# Editing a nanobody against FtsZ

The target was FtsZ from Bacteroidaceae, a tubulin-like protein that organizes bacterial cell division. The site combined a helical face, the strands beside it and a charged loop.

Target sequence, possibly a single domain: MEDYGYLVNEHEIECFSHSSSTDELVIRVKEVLDKLGEDLLNSSIDFERFVMIIEYNSQNELMMNEMNPIHEFIVKFVKDKKMCWGLSQHDDIEGVKITLVASK

Starting nanobody: QVQLVESGGALVQPGGSLRLSCAASGRTSSIIAVRWYRQAPGKEREWVAYIYFGNDYTLYEDSVKGRFTISRDDARNTVYLQMNSLKPEDTAVYYCAADARRGNWYFPYWGQGTQVTVSS

Modelled complex:
Amino acid sequence: MEDYGYLVNEHEIECFSHSSSTDELVIRVKEVLDKLGEDLLNSSIDFERFVMIIEYNSQNELMMNEMNPIHEFIVKFVKDKKMCWGLSQHDDIEGVKITLVASK
Amino acid sequence: QVQLVESGGALVQPGGSLRLSCAASGRTSSIIAVRWYRQAPGKEREWVAYIYFGNDYTLYEDSVKGRFTISRDDARNTVYLQMNSLKPEDTAVYYCAADARRGNWYFPYWGQGTQVTVSS
């Protein structure tokens, strides 16, 4: 969990998580990111640091064209703040699950 | 690790053109996307343009759409920002940022910026 050193600033930490089992590859990632965006808009905290974890089923691998919604999310909500994101492949989930860990 | 160096910033007249370069070195095959940002004096840094290396998909901020074009030259590991019809409002330090893969993780790397001044 070396990525939590990136969020070491010990201020308020929020964890948001959403899933989609939609078969449409680009839509499933965008659906989840839209929900995470709503979570950020509903928060009163102006977060400075973000870790995003994208979990997907090994039979429905993320395609390169699914990167565009991630960029759009970064532009809109993360801007020039600190962020890293990672992919994690699982056999026991349907579709995609994205967790956003945000800290002040 | 990836290093980025911007170049091409200059003083130009309104209506002029400039081409900025974002030259990458290091583990350049790990780069999946490049974003251009700019920061005008006294303002927050704002996004300008994006290119995804997977399919060369591009996206632009509304105020530069139709005037700015982002492109890349894979052989030179360089991303360009062609800026046409420049306005005084385009005056800023321009930065490129790259998203690069390390294992299952993607990290942003930033250049140090290049100054563009549009003066009437």

Residues are numbered sequentially along each chain, without an antibody numbering scheme. At the start, the nanobody's CDR3 loop paired backbone to backbone with target Trp85 and Leu87. CDR2 lay against the helical face from target Met64 to His71, and the framework reached target Val75, Lys79 and Asp80.

None of these nanobodies was made or assayed, so all structures and binding effects are predictions. Each variant edited the best nanobody so far, called the template.

1. The first variant was R35L+Y50F+Y106N. Binder Arg35 and Tyr50 had touched target His71, with Tyr50 also hydrogen-bonding to target Asn68, while binder Tyr106 lay against target Trp85 and Leu87. The result was a large predicted loss. The variant could not be placed reliably on the target, leaving its contacts unknown. Replacing the ring at 106 with a small polar amide may have contributed.

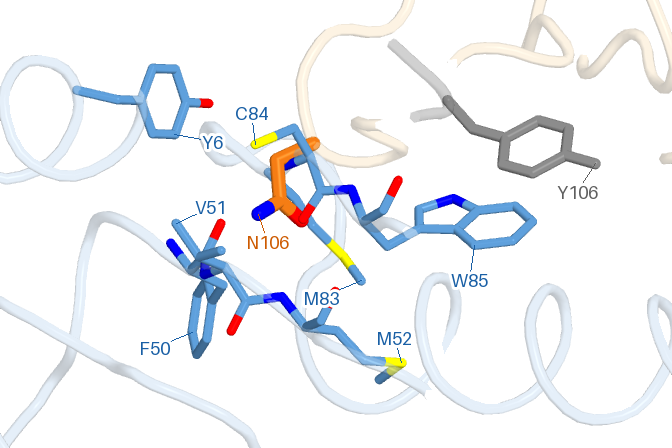
Y106N laid onto the template's pose, with the old side chain gray, the new one orange and target residues, including Met83, Cys84 and Trp85, blue. The close-ups each come from a single predicted structure, whose polar contacts are dashed; the discussion ignores those that don't recur across predictions.

2. In Y52L+Y106F, two tyrosines changed. Binder Tyr52 had touched target Met64 and Met67 and hydrogen-bonded to the Met64 backbone, while binder Tyr106 rested on target Trp85 and Leu87. This variant was predicted to bind better and became the template. Leu52 gave up the hydrogen bond but still met both methionines, and Phe106 kept its predecessor's contacts. These greasy patches probably had little need for hydroxyl groups, though neither edit was tried alone.

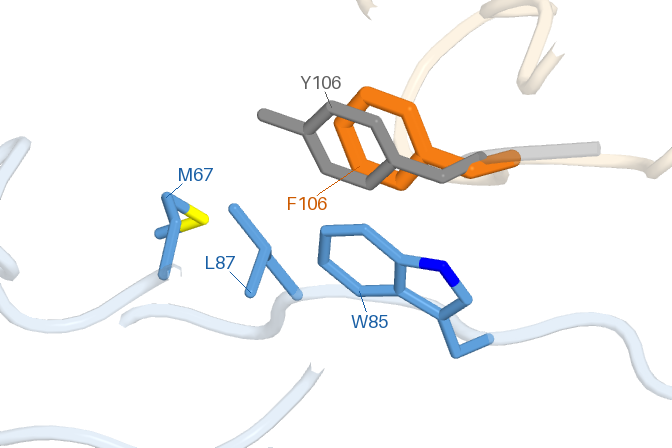
Y106F beside target Met67, Trp85 and Leu87.

3. Next came L52M+G54I+N104D. Binder Leu52 had contacted target Met64 and Met67, binder Gly54 grazed Met64, and binder Asn104 shared a backbone hydrogen bond with target Leu87. A predicted loss followed. On the binder, Met52 kept only target Met67, Ile54 took over target Met64, and Asp104 preserved the backbone bond. The contacts did not explain the loss.

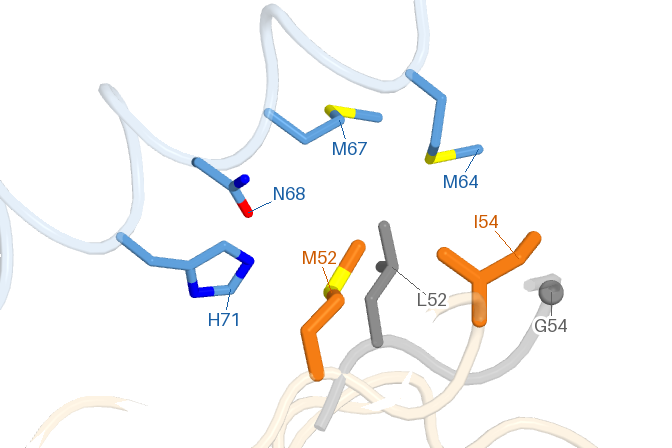
L52M+G54I near target Met64, Met67, Asn68 and His71.

4. I32M+P108I replaced binder Ile32, which had leaned on target Trp85, and binder Pro108, which had met target Met83. It brought a large predicted gain, and both edits were carried forward. Met32 found no stable partner, but Ile108 reached target Ile74 and Trp85, and binder Asp99 also settled against that tryptophan. Exchanging a rigid proline for a branched hydrophobic residue may have let CDR3 fit between helix and strand, although the two edits could not be separated.

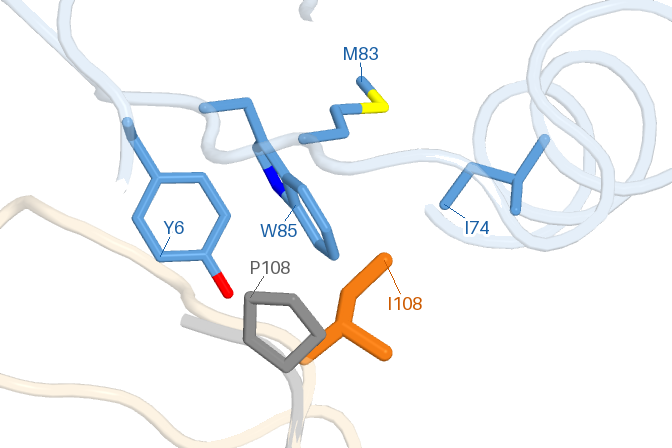
P108I among target Tyr6, Ile74, Met83 and Trp85.

5. Before R35Y+N55S+F107E, binder Arg35 touched target His71 and Ile74, binder Asn55 brushed target Met64, and binder Phe107 covered target Cys84. The variant was predicted to bind worse. Tyr35 hydrogen-bonded to target His71 and met Ile74 and Val75 on the same helix, but Ser55 had no lasting contact and Glu107 only skimmed the strand. Losing the cover over Cys84, along with a salt bridge from binder Glu44 to target Lys79, perhaps outweighed the new contacts.

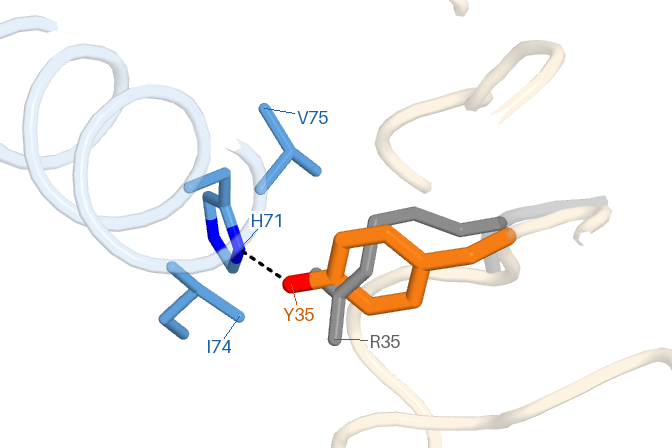
R35Y with target His71, Ile74 and Val75.

6. M32Y+G103Y+W105Y put tyrosine at three positions. Binder Met32 and Gly103 had no regular partners, whereas binder Trp105 spanned target Val51, Cys84, Trp85 and Gly86. The predicted loss was large. Tyr32 reached target Met67 and Trp85, Tyr103 engaged nothing steadily, and Tyr105 made only glancing contact. The smaller ring probably could not cover the tryptophan's patch, though losing a flexible glycine may also have mattered.

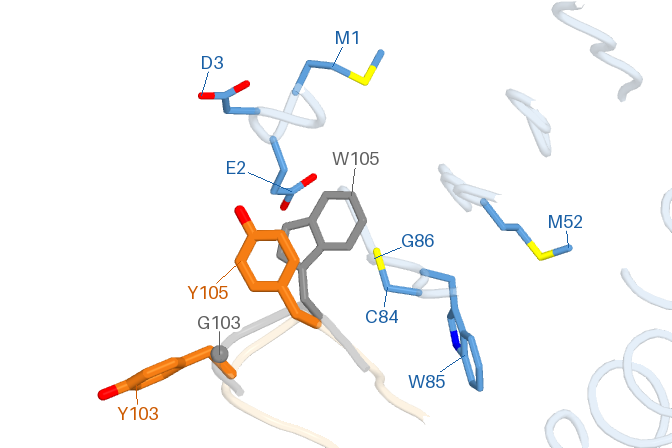
W105Y+G103Y near target Asp3, Cys84, Trp85 and Gly86.

7. L59F+W105R changed binder Leu59, at the fringe of target His71, and the same tryptophan over the target's strands. This pair was predicted to bind far worse. No dependable pose emerged, but a flexible, charged arginine was plausibly a poor substitute for a broad ring on a mostly nonpolar surface.

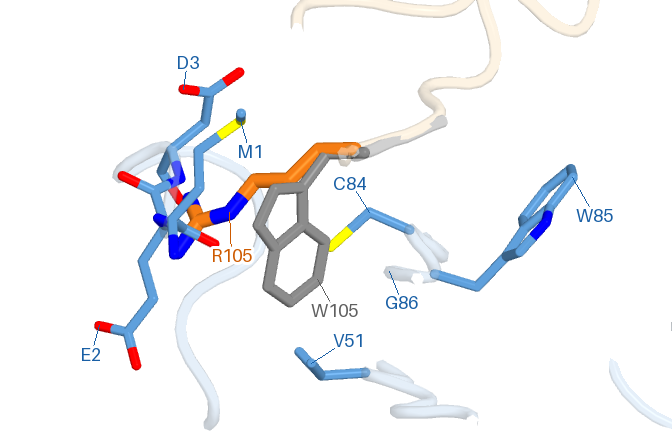
W105R laid onto the template's pose, near target Val51, Cys84, Trp85 and Gly86.

8. G103Y+F107L altered binder Gly103, which had no consistent contact, and binder Phe107, which sat on target Cys84. It produced a large predicted loss. Leu107 still reached the cysteine and Tyr103 remained unengaged, but binder Asp99 and Ile108 both left target Trp85. Either edit may therefore have disturbed the shape of CDR3.

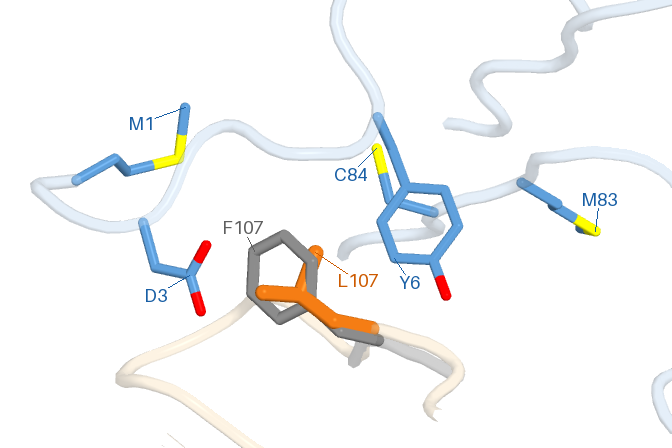
F107L near target Tyr6, Met83 and Cys84.

9. With Y57F+D99L, the edits fell on binder Tyr57, against target Asn68, and binder Asp99, against target Trp85. The variant was predicted to bind much worse. Its position was too uncertain to read contacts from. Both edits removed polar groups, which might have supported the interface or the binder's own loops.

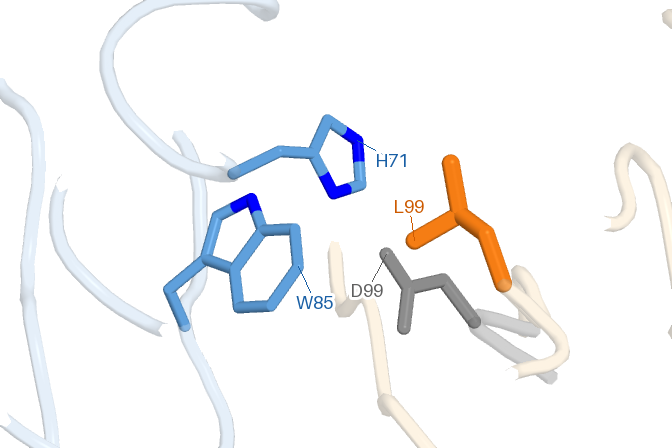
D99L with target His71 and Trp85.

10. Y50D+F106V removed two rings: binder Tyr50 had rested on target His71, and binder Phe106 on target Trp85 and Leu87. A large predicted loss resulted. Asp50 scarcely reached the histidine, and Val106 kept its backbone bond and packing with Trp85 but lost Leu87. Backbone pairing apparently could not make up for the shorter side chains.

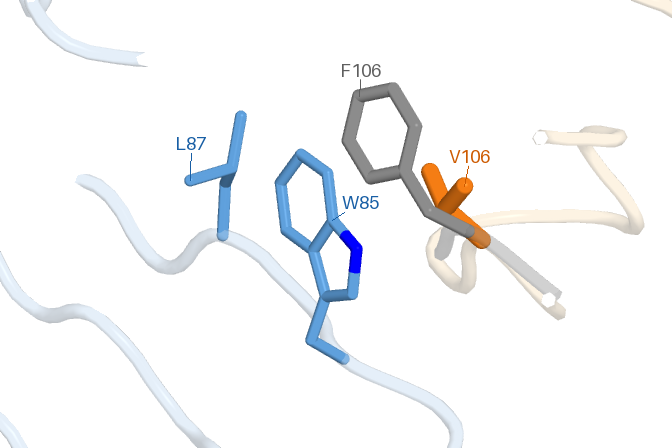
F106V beside target Trp85 and Leu87.

11. M32I+R35L+N55Y restored isoleucine in place of the unengaged binder Met32. It also replaced binder Arg35, on target His71 and Ile74, and binder Asn55, at the edge of target Met64. This was a predicted gain, and the variant became the template. Ile32 now met target His71, Tyr55 lay on target Met64 and Asn65, and Leu35 merely grazed target Val75. Hydrogen bonds formed from binder Tyr37 to the target Lys79 backbone and from binder Asp99 to His71, though binder Ile108 left target Trp85. Wider coverage of the helical face may explain the combined effect.

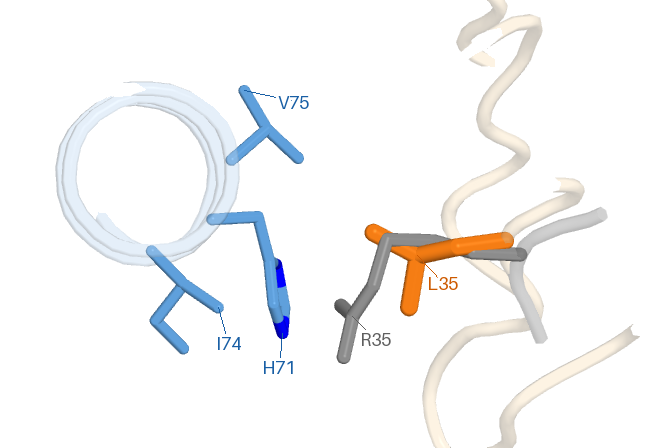
R35L with target His71, Ile74 and Val75.

12. A33L+Y57R edited binder Ala33, against target His71, and binder Tyr57, against target Asn68. It was predicted to bind far worse. Leu33 still touched the histidine, but Arg57 held no steady contact, and binder Tyr50 and Leu52 lost their packing on the helix. Crowding at 33, removal of the ring at 57, or both could have unsettled CDR2.

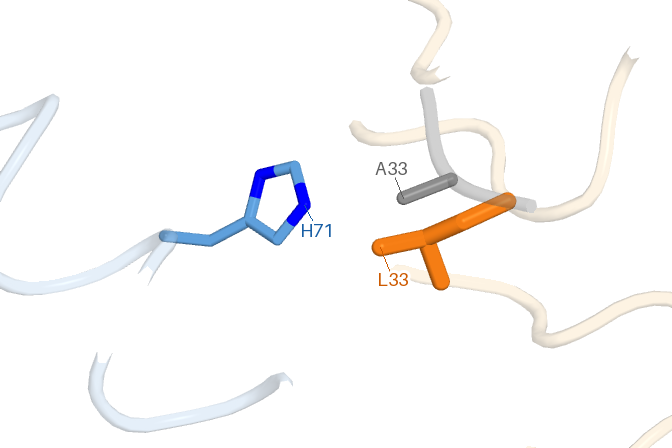
A33L beside target His71.

13. Y50L+W105N replaced binder Tyr50, now hydrogen-bonded to target Asn68 and His71, and binder Trp105, spread over target Val51, Ile53 and Cys84 through Gly86. The outcome was a large predicted loss. Neither new residue kept hold of the target, and the nanobody shifted position, suggesting that one or both rings had anchored it.

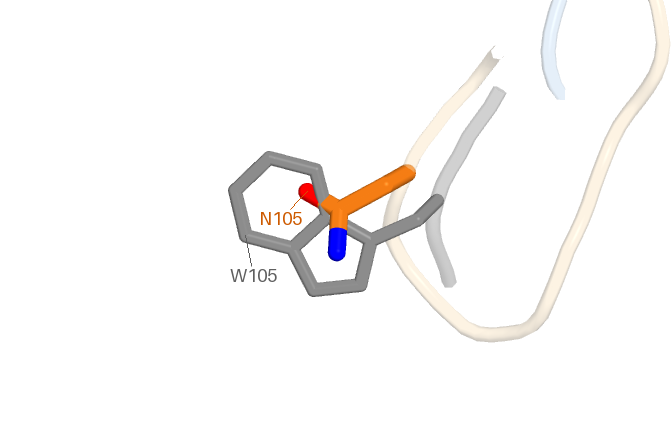
W105N with the template laid onto the variant's pose, and no target residue near enough to draw.

14. Y50R+L52F+Y57F stayed within CDR2, where the old residues had met target Asn68 and His71, Met67, and Asn68, respectively. The variant was predicted to bind much worse. Arg50 still hydrogen-bonded to Asn68 and Phe52 touched more of the helix, but Phe57 disengaged. The framework also lost interactions with target Val75, Lys79 and Asp80, so the new fit at one end may have come at the other's expense.

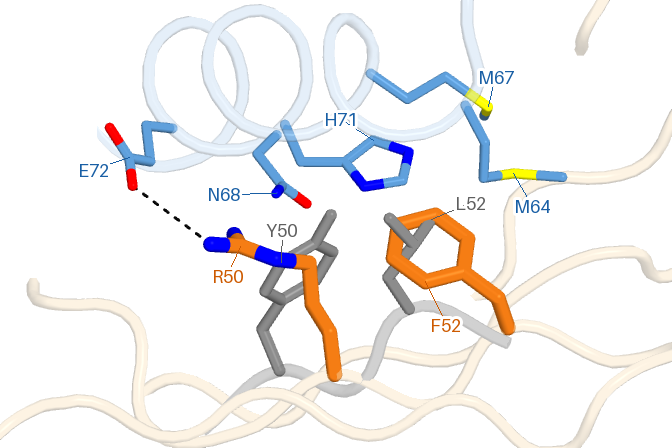
Y50R+L52F along target Met64, Met67, Asn68, His71 and Glu72.

15. In D99M+F106Y, binder Asp99 had hydrogen-bonded to target His71 and Trp85, and binder Phe106 had lain on target Trp85 and Leu87. The pair gave a large predicted loss. No reliable pose was found. Because the starting nanobody had docked with Tyr106, methionine's inability to replace the aspartate's hydrogen bonds seemed the likelier cause.

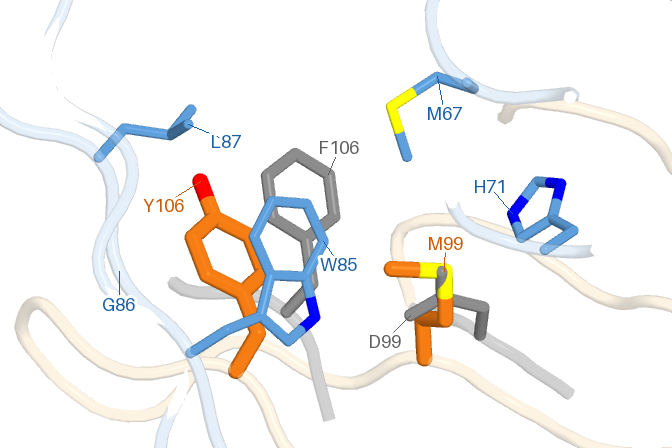
F106Y+D99M near target Met67, His71, Trp85 and Leu87.

16. F106Y+I108E added a hydroxyl to the same ring on target Trp85 and Leu87 and changed binder Ile108, by then only brushing target Met83. It was predicted to bind far worse. Its placement was again uncertain. A charge near the hydrophobic patch may have been costly, though the hydroxyl could have contributed too.

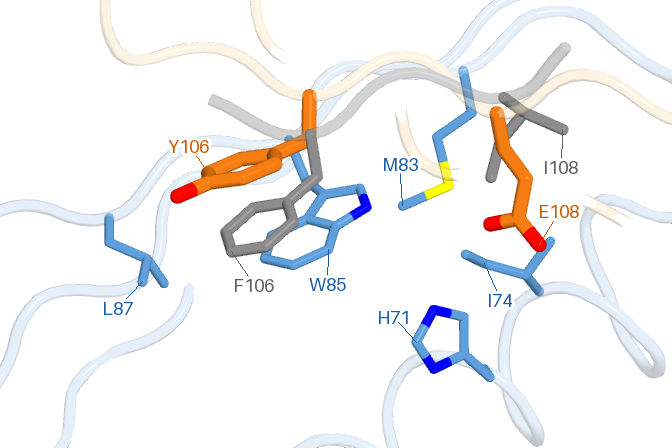
F106Y+I108E among target His71, Ile74, Met83, Trp85 and Leu87.

The best design was variant 11, which differed from the start by R35L+Y52L+N55Y+Y106F+P108I. It was predicted to bind far better than the starting nanobody, with a confidently modelled interface.

Final nanobody: QVQLVESGGALVQPGGSLRLSCAASGRTSSIIAVLWYRQAPGKEREWVAYILFGYDYTLYEDSVKGRFTISRDDARNTVYLQMNSLKPEDTAVYYCAADARRGNWFFIYWGQGTQVTVSS

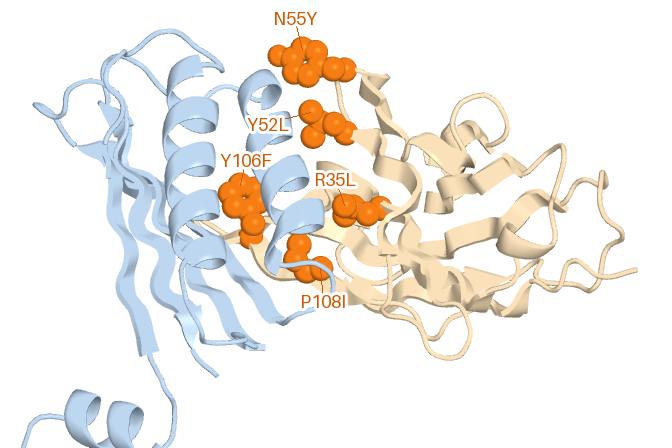
The whole final complex, with the target pale blue, the binder pale orange and side chains that differ from the start as orange spheres.

Along the target's strands, the predictions favored backbone pairing through binder positions 104 and 106, with broad aromatic cover from binder Trp105, Phe106 and Phe107. Nearby, they favored hydrophobic Ile108 on the binder and a short hydrogen-bond acceptor, Asp99, bridging target His71 and Trp85. Against the helical face, the preferred binder had small Ala33, aliphatic Ile32 and Leu52, and tyrosines at 50, 55 and 57. Its framework matched the loop's charges, with Glu44 opposite target Lys79 and Arg45 opposite target Asp80, supported by binder Tyr37, Trp47 and Trp110.

Since every variant combined edits, these preferences remain inferences. The predictions disfavored shrinking the contacting rings or replacing them with charged residues, making binder position 99 nonpolar, putting a charge at 108, and adding bulk at 33 or 103. They favored extending the contact surface while keeping the aromatic anchors in place.